# Reading a nanobody's interface with a peptidase M15A domain

The starting design is a nanobody that lays its CDR3 loop across a bacterial peptidase M15A C-terminal domain-containing protein, with CDR1, CDR2 and the framework alongside. Every structure and outcome here is a computed prediction, and none comes from an assay.

Target: MERLNKINDIDIAPHFKLSEFACPCCKRVMLHPLLLKKLVEFRAIIKKPIYITSGYRCSEYNQKVGGIKSSYHLLGLAADIQVEGVSALDLLEYAEMINFAGIGFYEKKNFLHLDVRPTKLARWRG

Starting nanobody: QVQLQESGGGLVQAGGSLRLSCAASGNINSDAVMGWYRQAPGKEREFVASILFGEITYYADSVKGRFTISRDNAKNTVYLQMNSLKPEDTAVYYCAVIQLGVLVTLENLVYWGQGTQVTVSS

In silico complex, binder last:
């Protein structure tokens, strides 16, 4: 199992590995291609590594971390991210330029939630 | 479920060109990423290029401007045009299909070809 995961833990685009988006509970992954596209664009303007702190979440893990039942993490449409040495406030401006459909600003925890939801645009503070 | 067949490798002098092909059989969803990876002896397999939606391309910095990935949707085939080849490009080149938009384990996410050798002489 671990040997096969190493073989398949590859970059799918510059600076993004499949394993970064996997649920830590079940080790399964779902990654919507539009999320990948926008994250690559986001990385290109920031020009610094993006840490995916949460990608796909299975229902069990989502409940454990206090996520809502309709969380887009459950569908592989969302990622929580941080960039070392860059405040979430500064990242927010870049995220708006890329036009992620959902942007959650978590100032105290210093991360952004980014998603490609198919609904109306959403902006919130956590 | 997906089988990949690479071709087009060989021996070429530095500065030369090669075109790699990878024919895919089986069911590939429209959201899959197709890509090329390479592995030199004693090194880890590394990303070379990928194509998303059949038209959005990504490249490793070391090959940008020299290599071009493209896809023929009718033939379900991905190509890697390699120009201005350098001895550092010597490796086994692998075609891969990466499933996106579906829930899978990491072991089932990627389909690999068997590889084709590219050797660039100085």
């Amino acid at each position: 199992m671990e040997r096969l995961n190493k073989i398949n833990d590859i970059d799918i685009a510059p600076h993004f590995k499949l394993s970064e988006f996997a649920c830590p509970c079940c080790k399964r992954v779902m990654l919507h291609p539009l999320l990948l596209k926008k994250l690559v664009e986001f990385r290109a303007i920031i020009k610094k590594p993006i840490y995916i702190t949460s990608g796909y979440r299975c229902s069990e893990y989502n409940q454990k971390v206090g996520g809502i039942k309709s969380s887009y993490h459950l569908l592989g449409l969302a990622a929580d991210i941080q960039v070392e040495g860059v405040s979430a406030l500064d990242l927010l401006e870049y995220a708006e330029m890329i036009n992620f459909a959902g942007i959650g600003f978590y100032e105290k925890k210093n991360f952004l939630h980014l998603d490609v939801r198919p609904t109306k645009l959403a902006r919130w503070r956590g | 479920q997906v089988q990949l067949q690479e071709s087009g490798g060989g021996l070429v002098q530095a500065g030369g060109s090669l075109r790699l092909s990878c024919a895919a059989s089986g069911n590939i969803n429209s959201d899959a990423v197709m890509g090329w990876y390479r592995q030199a002896p004693g090194k880890e397999r590394e990303f070379v290029a990928s194509i998303l939606f059949g038209e959005i391309t990504y490249y490793a910095d070391s090959v940008k401007g020299r290599f071009t990935i493209s896809r023929d949707n009718a033939k379900n085939t991905v190509y890697l045009q390699m120009n201005s080849l350098k001895p550092e490009d010597t490796a086994v080149y692998y075609c891969a299909v990466i499933q996106l938009g579906v829930l899978v384990t990491l072991e089932n996410l990627v389909y690999w070809g068997q590889g084709t050798q590219v050797t660039v002489s100085s």

Numbering is sequential along each chain, with no antibody scheme. CDR3 spans the target's N8, I10, I12, L18 and R28 to P33, while CDR2 reaches target A13, P14, K37 and V40. Each trial mutates the baseline, the best design so far.

## CDR3 and its neighbours

Trial 1. Binder E107 hydrogen-bonds through its backbone to target N8. Does E to L at position 107 improve binding?

Result: No, predicted binding stays about the same, and the baseline stands. Leucine adds contact with target L4 and keeps the backbone bond, which needs no particular side chain.

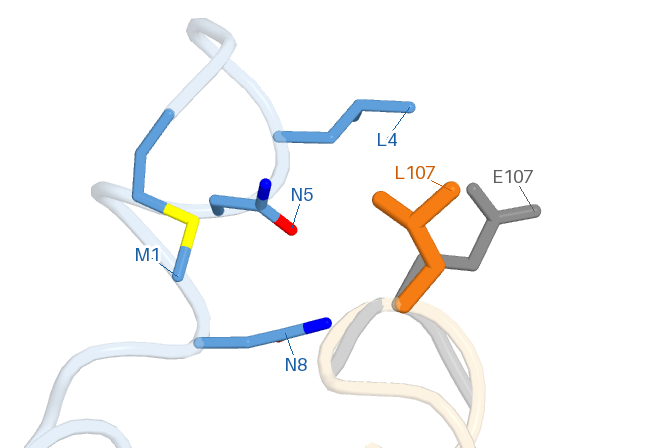
E to L at position 107 near target L4 and N8, with the old side chain gray, the new one orange and target residues blue. Each close-up shows one of several predicted models, with close polar atoms joined by dashes; the text goes by what most predictions agree on, which may be fewer bonds.

Trial 2. Binder I98 touches target I10, I12 and L18; binder V110 touches target N8 and I10. Is complex formation favoured by I to V at position 98 with V to I at position 110?

Result: Favoured, by prediction, and both mutations enter the baseline. V98 keeps only target I12, and I110 only target N8. These sparser contacts do not explain the gain.

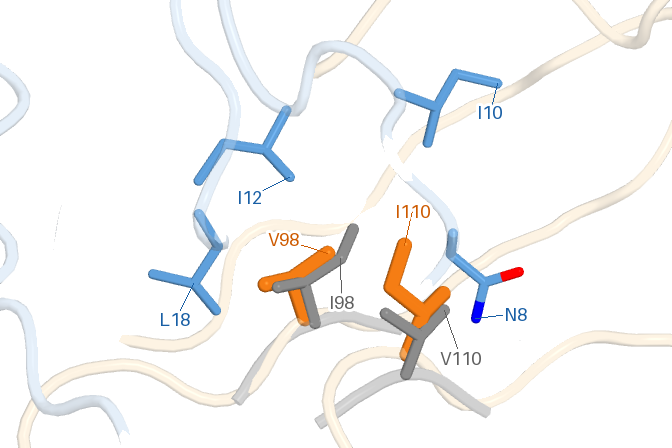
I to V at position 98 and V to I at position 110, with target N8, I10, I12 and L18.

Trial 3. Binder L100 rests on target L18, L31 and P33, while binder T105 grazes target R28. Are L to F at position 100 and T to E at position 105 a good idea?

Result: A bad idea; predicted binding drops sharply. F100 adds target I12 and L36, and E105 meets target R28, but binder W112 loses its hydrogen bond to target N8. The ring may crowd the interface.

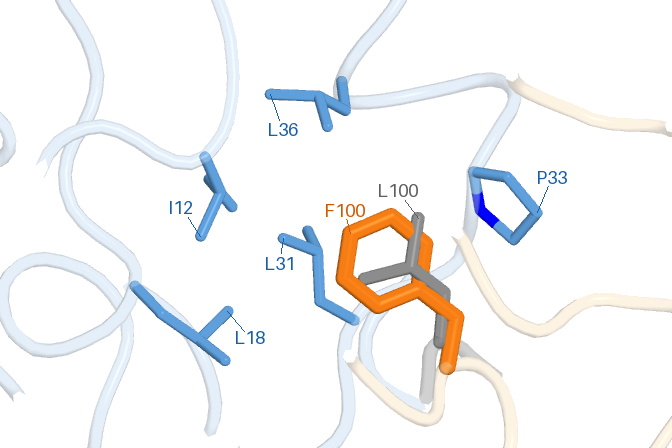
L to F at position 100, with target I12, L18, L31, P33 and L36.

Trial 4. Binder V33 brushes target I12 and L36, and binder V104 pairs backbones with target V29. Do V to T at position 33 and V to E at position 104 help?

Result: No, the pair is predicted to bind far worse. T33 hardly reaches the target, and E104 loses the backbone pairing. Polar groups probably suit these greasy surroundings poorly.

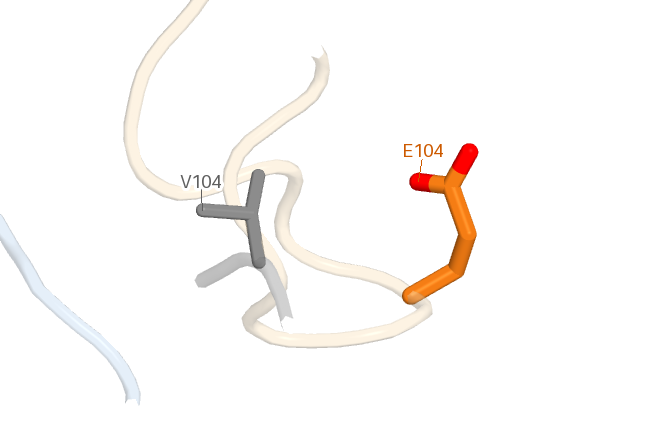
V to E at position 104, with the old binder laid onto the new pose.

Trial 5. Binder G101 pairs backbones with target L31, and binder V102 skims target V29 and M30. Is the complex favoured by G to I at position 101 with V to L at position 102?

Result: Strongly disfavoured in the model. I101 touches target H32 and P33, L102 contributes little, and the bond to target L31 shifts to binder L100. Replacing glycine may reshape the loop.

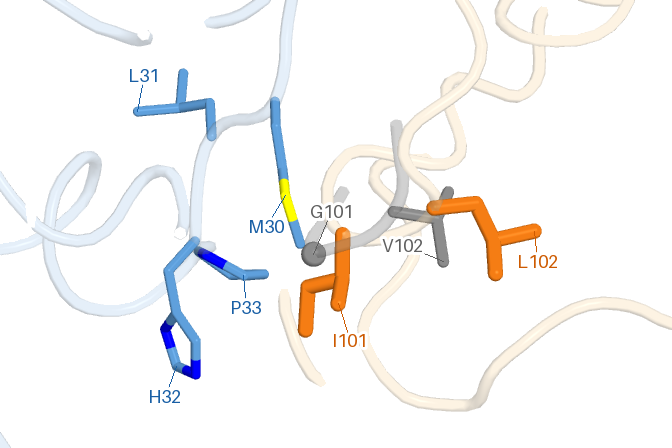
G to I at position 101 and V to L at position 102, beside target M30 to P33.

Trial 6. Return to binder V104 and its backbone bond with target V29. Is V to I at position 104 a good idea?

Result: No, predicted affinity falls. Isoleucine keeps the bond and packs against target L18 and V29, but binder L106 leaves target S19 and binder W112 loses its hydrogen bond. One extra carbon may displace neighbours.

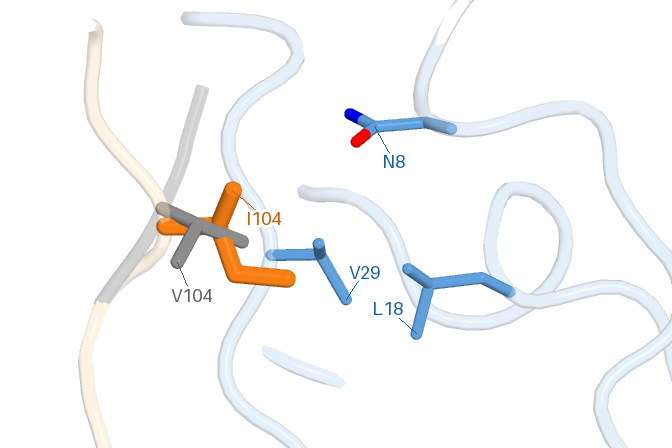
V to I at position 104, with target N8, L18 and V29.

Trial 7. Binder L100 covers target L18, L31 and P33; binder L103 covers target R28, M30 and Y56. Do L to K at position 100 and L to R at position 103 strengthen binding?

Result: No, predicted binding is far worse, and the binder cannot be placed reliably. Burying charge on a hydrophobic patch, or bringing arginine near target R28, is plausibly costly.

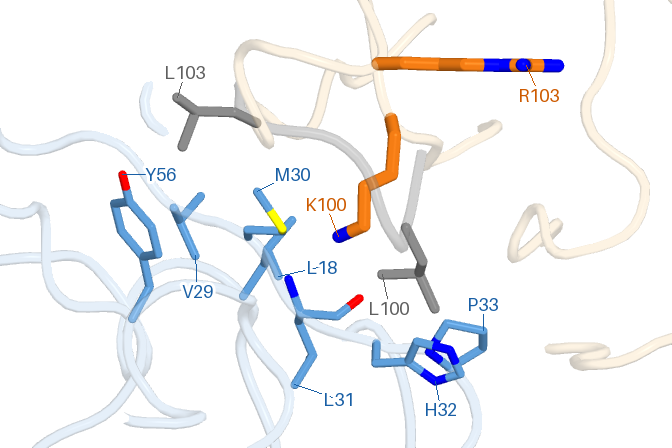
L to K at position 100 and L to R at position 103, laid onto the earlier pose near target L18, M30, L31 and Y56.

Trial 8. Take binder L100 alone, on target L18, L31 and P33. Does L to F at position 100 favour the complex?

Result: It is heavily disfavoured in the prediction. The ring again adds target I12 and L36, while binder F47 loses target A13. This mutation is harmful by itself, perhaps through excess bulk.

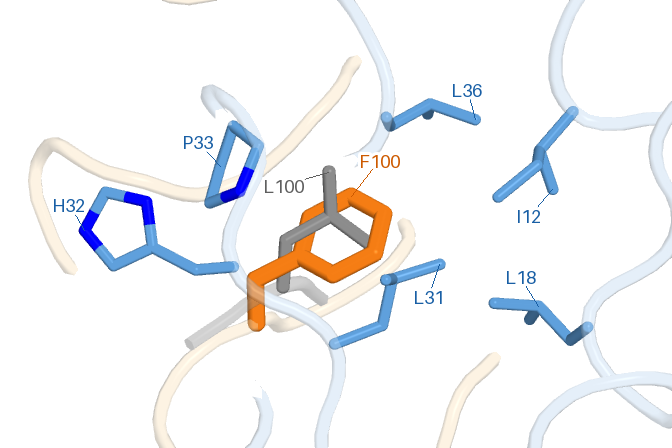
L to F at position 100, among target I12, L18, L31, P33 and L36.

Trial 9. Binder V98 sits against target I12. Good idea or bad: V to L at position 98?

Result: Bad; computed binding drops steeply. Leucine still touches target I12, though binder F47 loses target A13. The contacts hardly account for so large a fall.

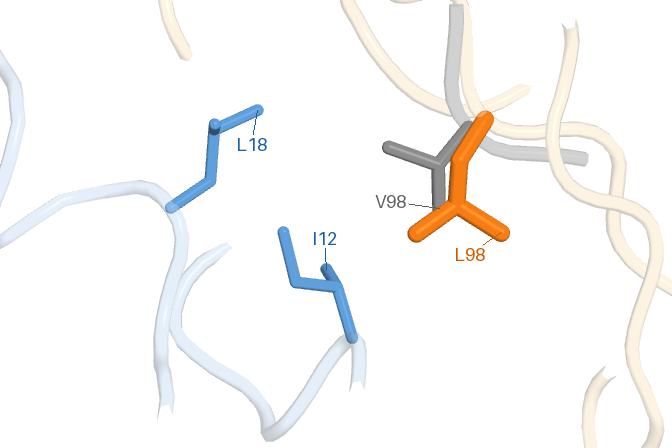
V to L at position 98, with target I12 and L18.

Trial 10. Binder L100 lies on the patch around target L31, and binder V104 bonds to target V29. Do L to G at position 100 and V to L at position 104 improve binding?

Result: No, predicted binding weakens. L104 preserves the backbone bond, but G100 makes no lasting contact, probably leaving the patch uncovered.

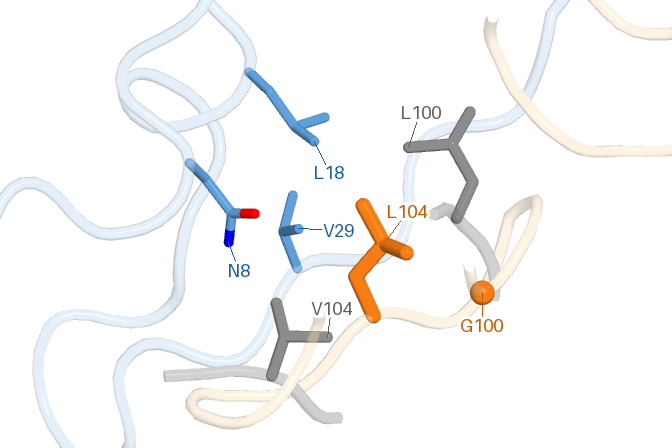
L to G at position 100 and V to L at position 104, with the old binder laid onto the new pose near target N8, L18 and V29.

## CDR2 and the CDR3 tip

Trial 11. Binder Y58 covers target A13, P14 and V40; binder G101 bonds to target L31. Is complex formation favoured by Y to D at position 58 with G to L at position 101?

Result: Strongly disfavoured, as modelled. L101 keeps its bond and adds target H32. D58 retains only target P14 and approaches target D11, where like charges may repel.

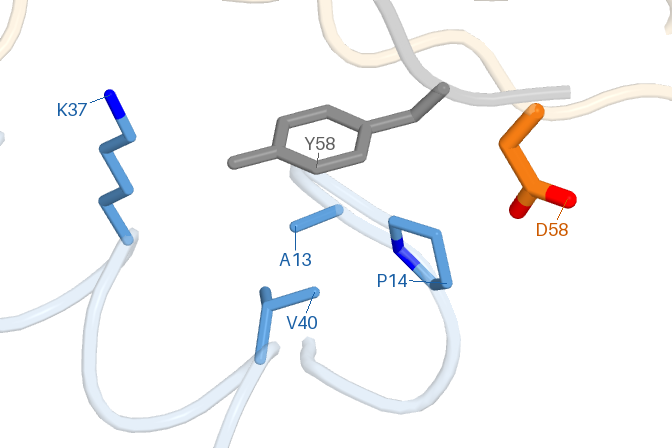
Y to D at position 58, with target A13, P14, K37 and V40.

Trial 12. Binder L103 lies across target R28, M30 and Y56. Is L to N at position 103 a good idea?

Result: No, expected affinity drops. Asparagine finds no stable partner, suggesting that this surface needs nonpolar packing.

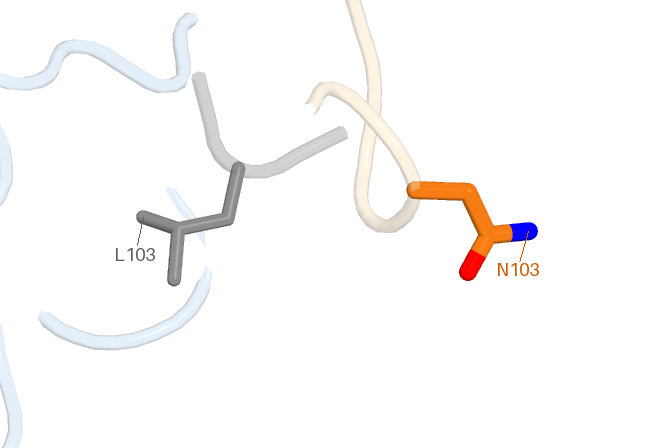
L to N at position 103, with the old binder laid onto the new pose.

Trial 13. Binder L100 and L109 both touch target L18. Do L to F at position 100 and L to P at position 109 help?

Result: No, the pair is predicted to bind worse. F100 trades target L18 for I12 and L36, and P109 adds target N8. The loss is milder than with phenylalanine alone, so proline may partly compensate.

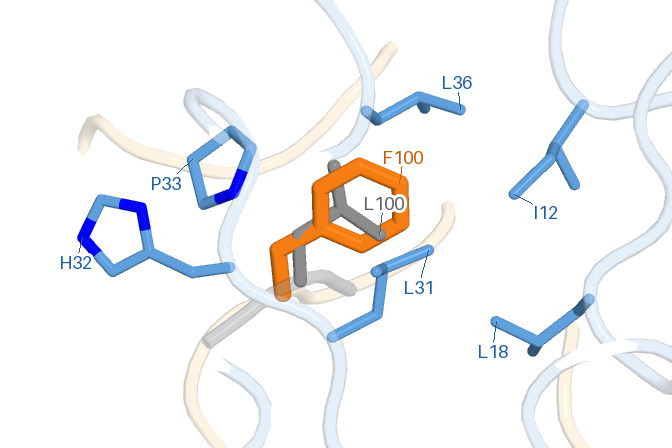
L to F at position 100, near target I12, L18, L31, P33 and L36.

Trial 14. Binder F53 touches target P33; binder L103 spans target R28, M30 and Y56. Is the complex favoured by F to A at position 53 with L to S at position 103?

Result: Disfavoured, the model says. A53 loses contact, while S103 hydrogen-bonds to target Y56 and, through backbone, to target R28. Those bonds apparently cannot repay the lost packing.

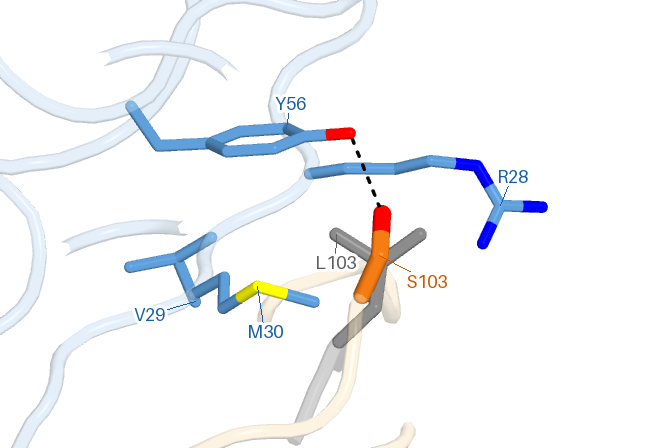
L to S at position 103, with target R28, V29, M30 and Y56.

Trial 15. Binder Y58 rests on target A13, P14 and V40, and binder L106 on target S19. Are Y to F at position 58 and L to N at position 106 a good idea?

Result: A bad idea; predicted binding falls a long way. F58 keeps the same partners, whereas N106 disengages. That casts suspicion on asparagine, though neither mutation is tested alone.

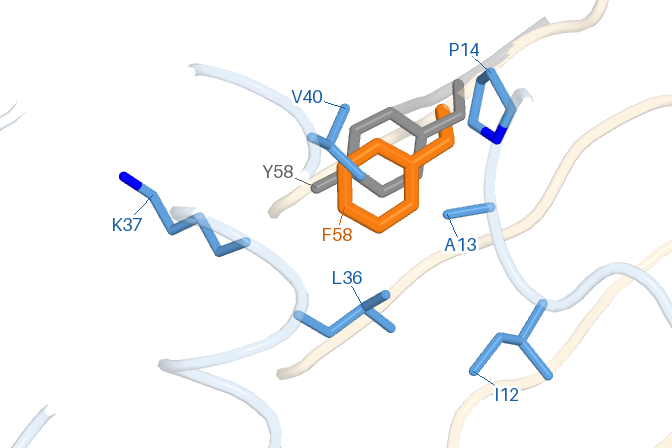
Y to F at position 58, with target A13, P14 and V40.

Trial 16. Binder L52 and I56 both lean on target K37. Do L to F at position 52 and I to M at position 56 improve binding?

Result: No, predicted binding holds about steady, so neither is kept. F52 moves to target P33 and L36, while M56 stays on target K37. This edge seems to tolerate hydrophobic swaps.

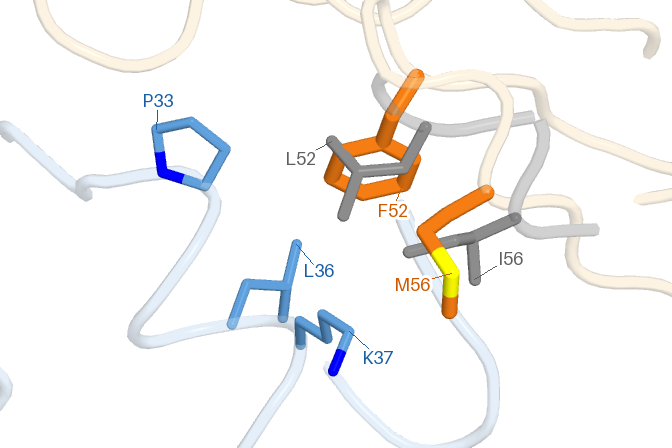
L to F at position 52 and I to M at position 56, with target P33, L36 and K37.

## Around target N8 and I12

Trial 17. Binder L109 touches target L18, and binder I110 touches target N8. Is the complex favoured by L to Y at position 109 with I to F at position 110?

Result: Favoured in the prediction, and both join the baseline. Y109 keeps target L18, packs against target N8 and hydrogen-bonds to its backbone. F110 spreads over target N8, I10 and I12. There seems to be room for rings here, though the credit cannot be divided.

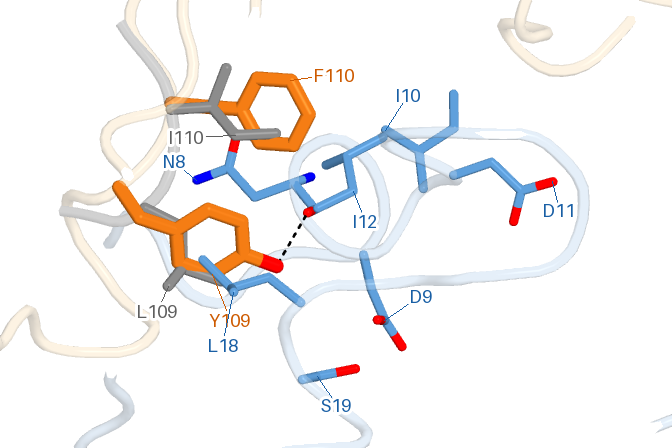
L to Y at position 109 and I to F at position 110, with target N8, I10, I12 and L18.

Trial 18. Binder V33, in CDR1, only grazes target I12 and L36. Good idea or bad: V to L at position 33?

Result: Good; predicted affinity rises, and the mutation is kept. L33 packs against target I12, as binder F47 now does, and binder L106 shifts toward target N5 and N8. The longer side chain probably fills a gap.

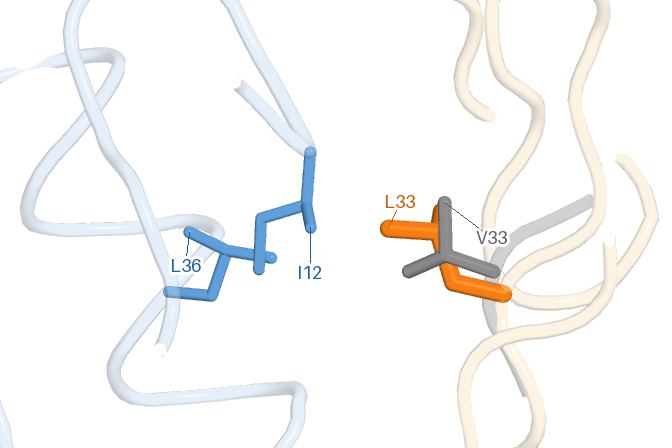
V to L at position 33, with target I12 and L36.

## The whole interface

The best design carries L33, V98, Y109 and F110. It is predicted to bind far better than the start, with a confidently modelled interface.

Final nanobody: QVQLQESGGGLVQAGGSLRLSCAASGNINSDALMGWYRQAPGKEREFVASILFGEITYYADSVKGRFTISRDNAKNTVYLQMNSLKPEDTAVYYCAVVQLGVLVTLENYFYWGQGTQVTVSS

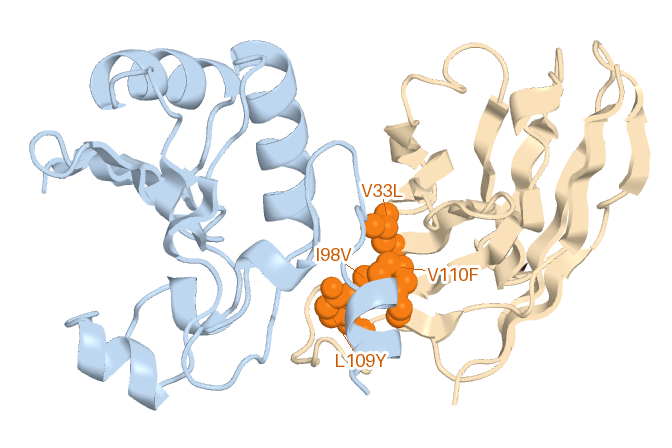
The final complex, target pale blue and binder pale orange, with side chains that differ from the start as orange spheres.

What does this target want? The predictions favour hydrophobic side chains of well-matched size: binder L33, V98 and F110 around target I12, and binder Y109 between target N8 and L18. They favour keeping binder L100 on target L31 and P33, binder L103 on target M30 and Y56, and binder Y58 over target P14. Binder G101 and V104 supply backbone pairing, and binder W112 hydrogen-bonds to target N8.

The predictions argue against phenylalanine at binder position 100, leucine at 98, isoleucine at 104 and polar residues at 103. With less certainty, since these come in pairs, they discourage charges at 58, 100 or 104, bulk at 101 and asparagine at 106.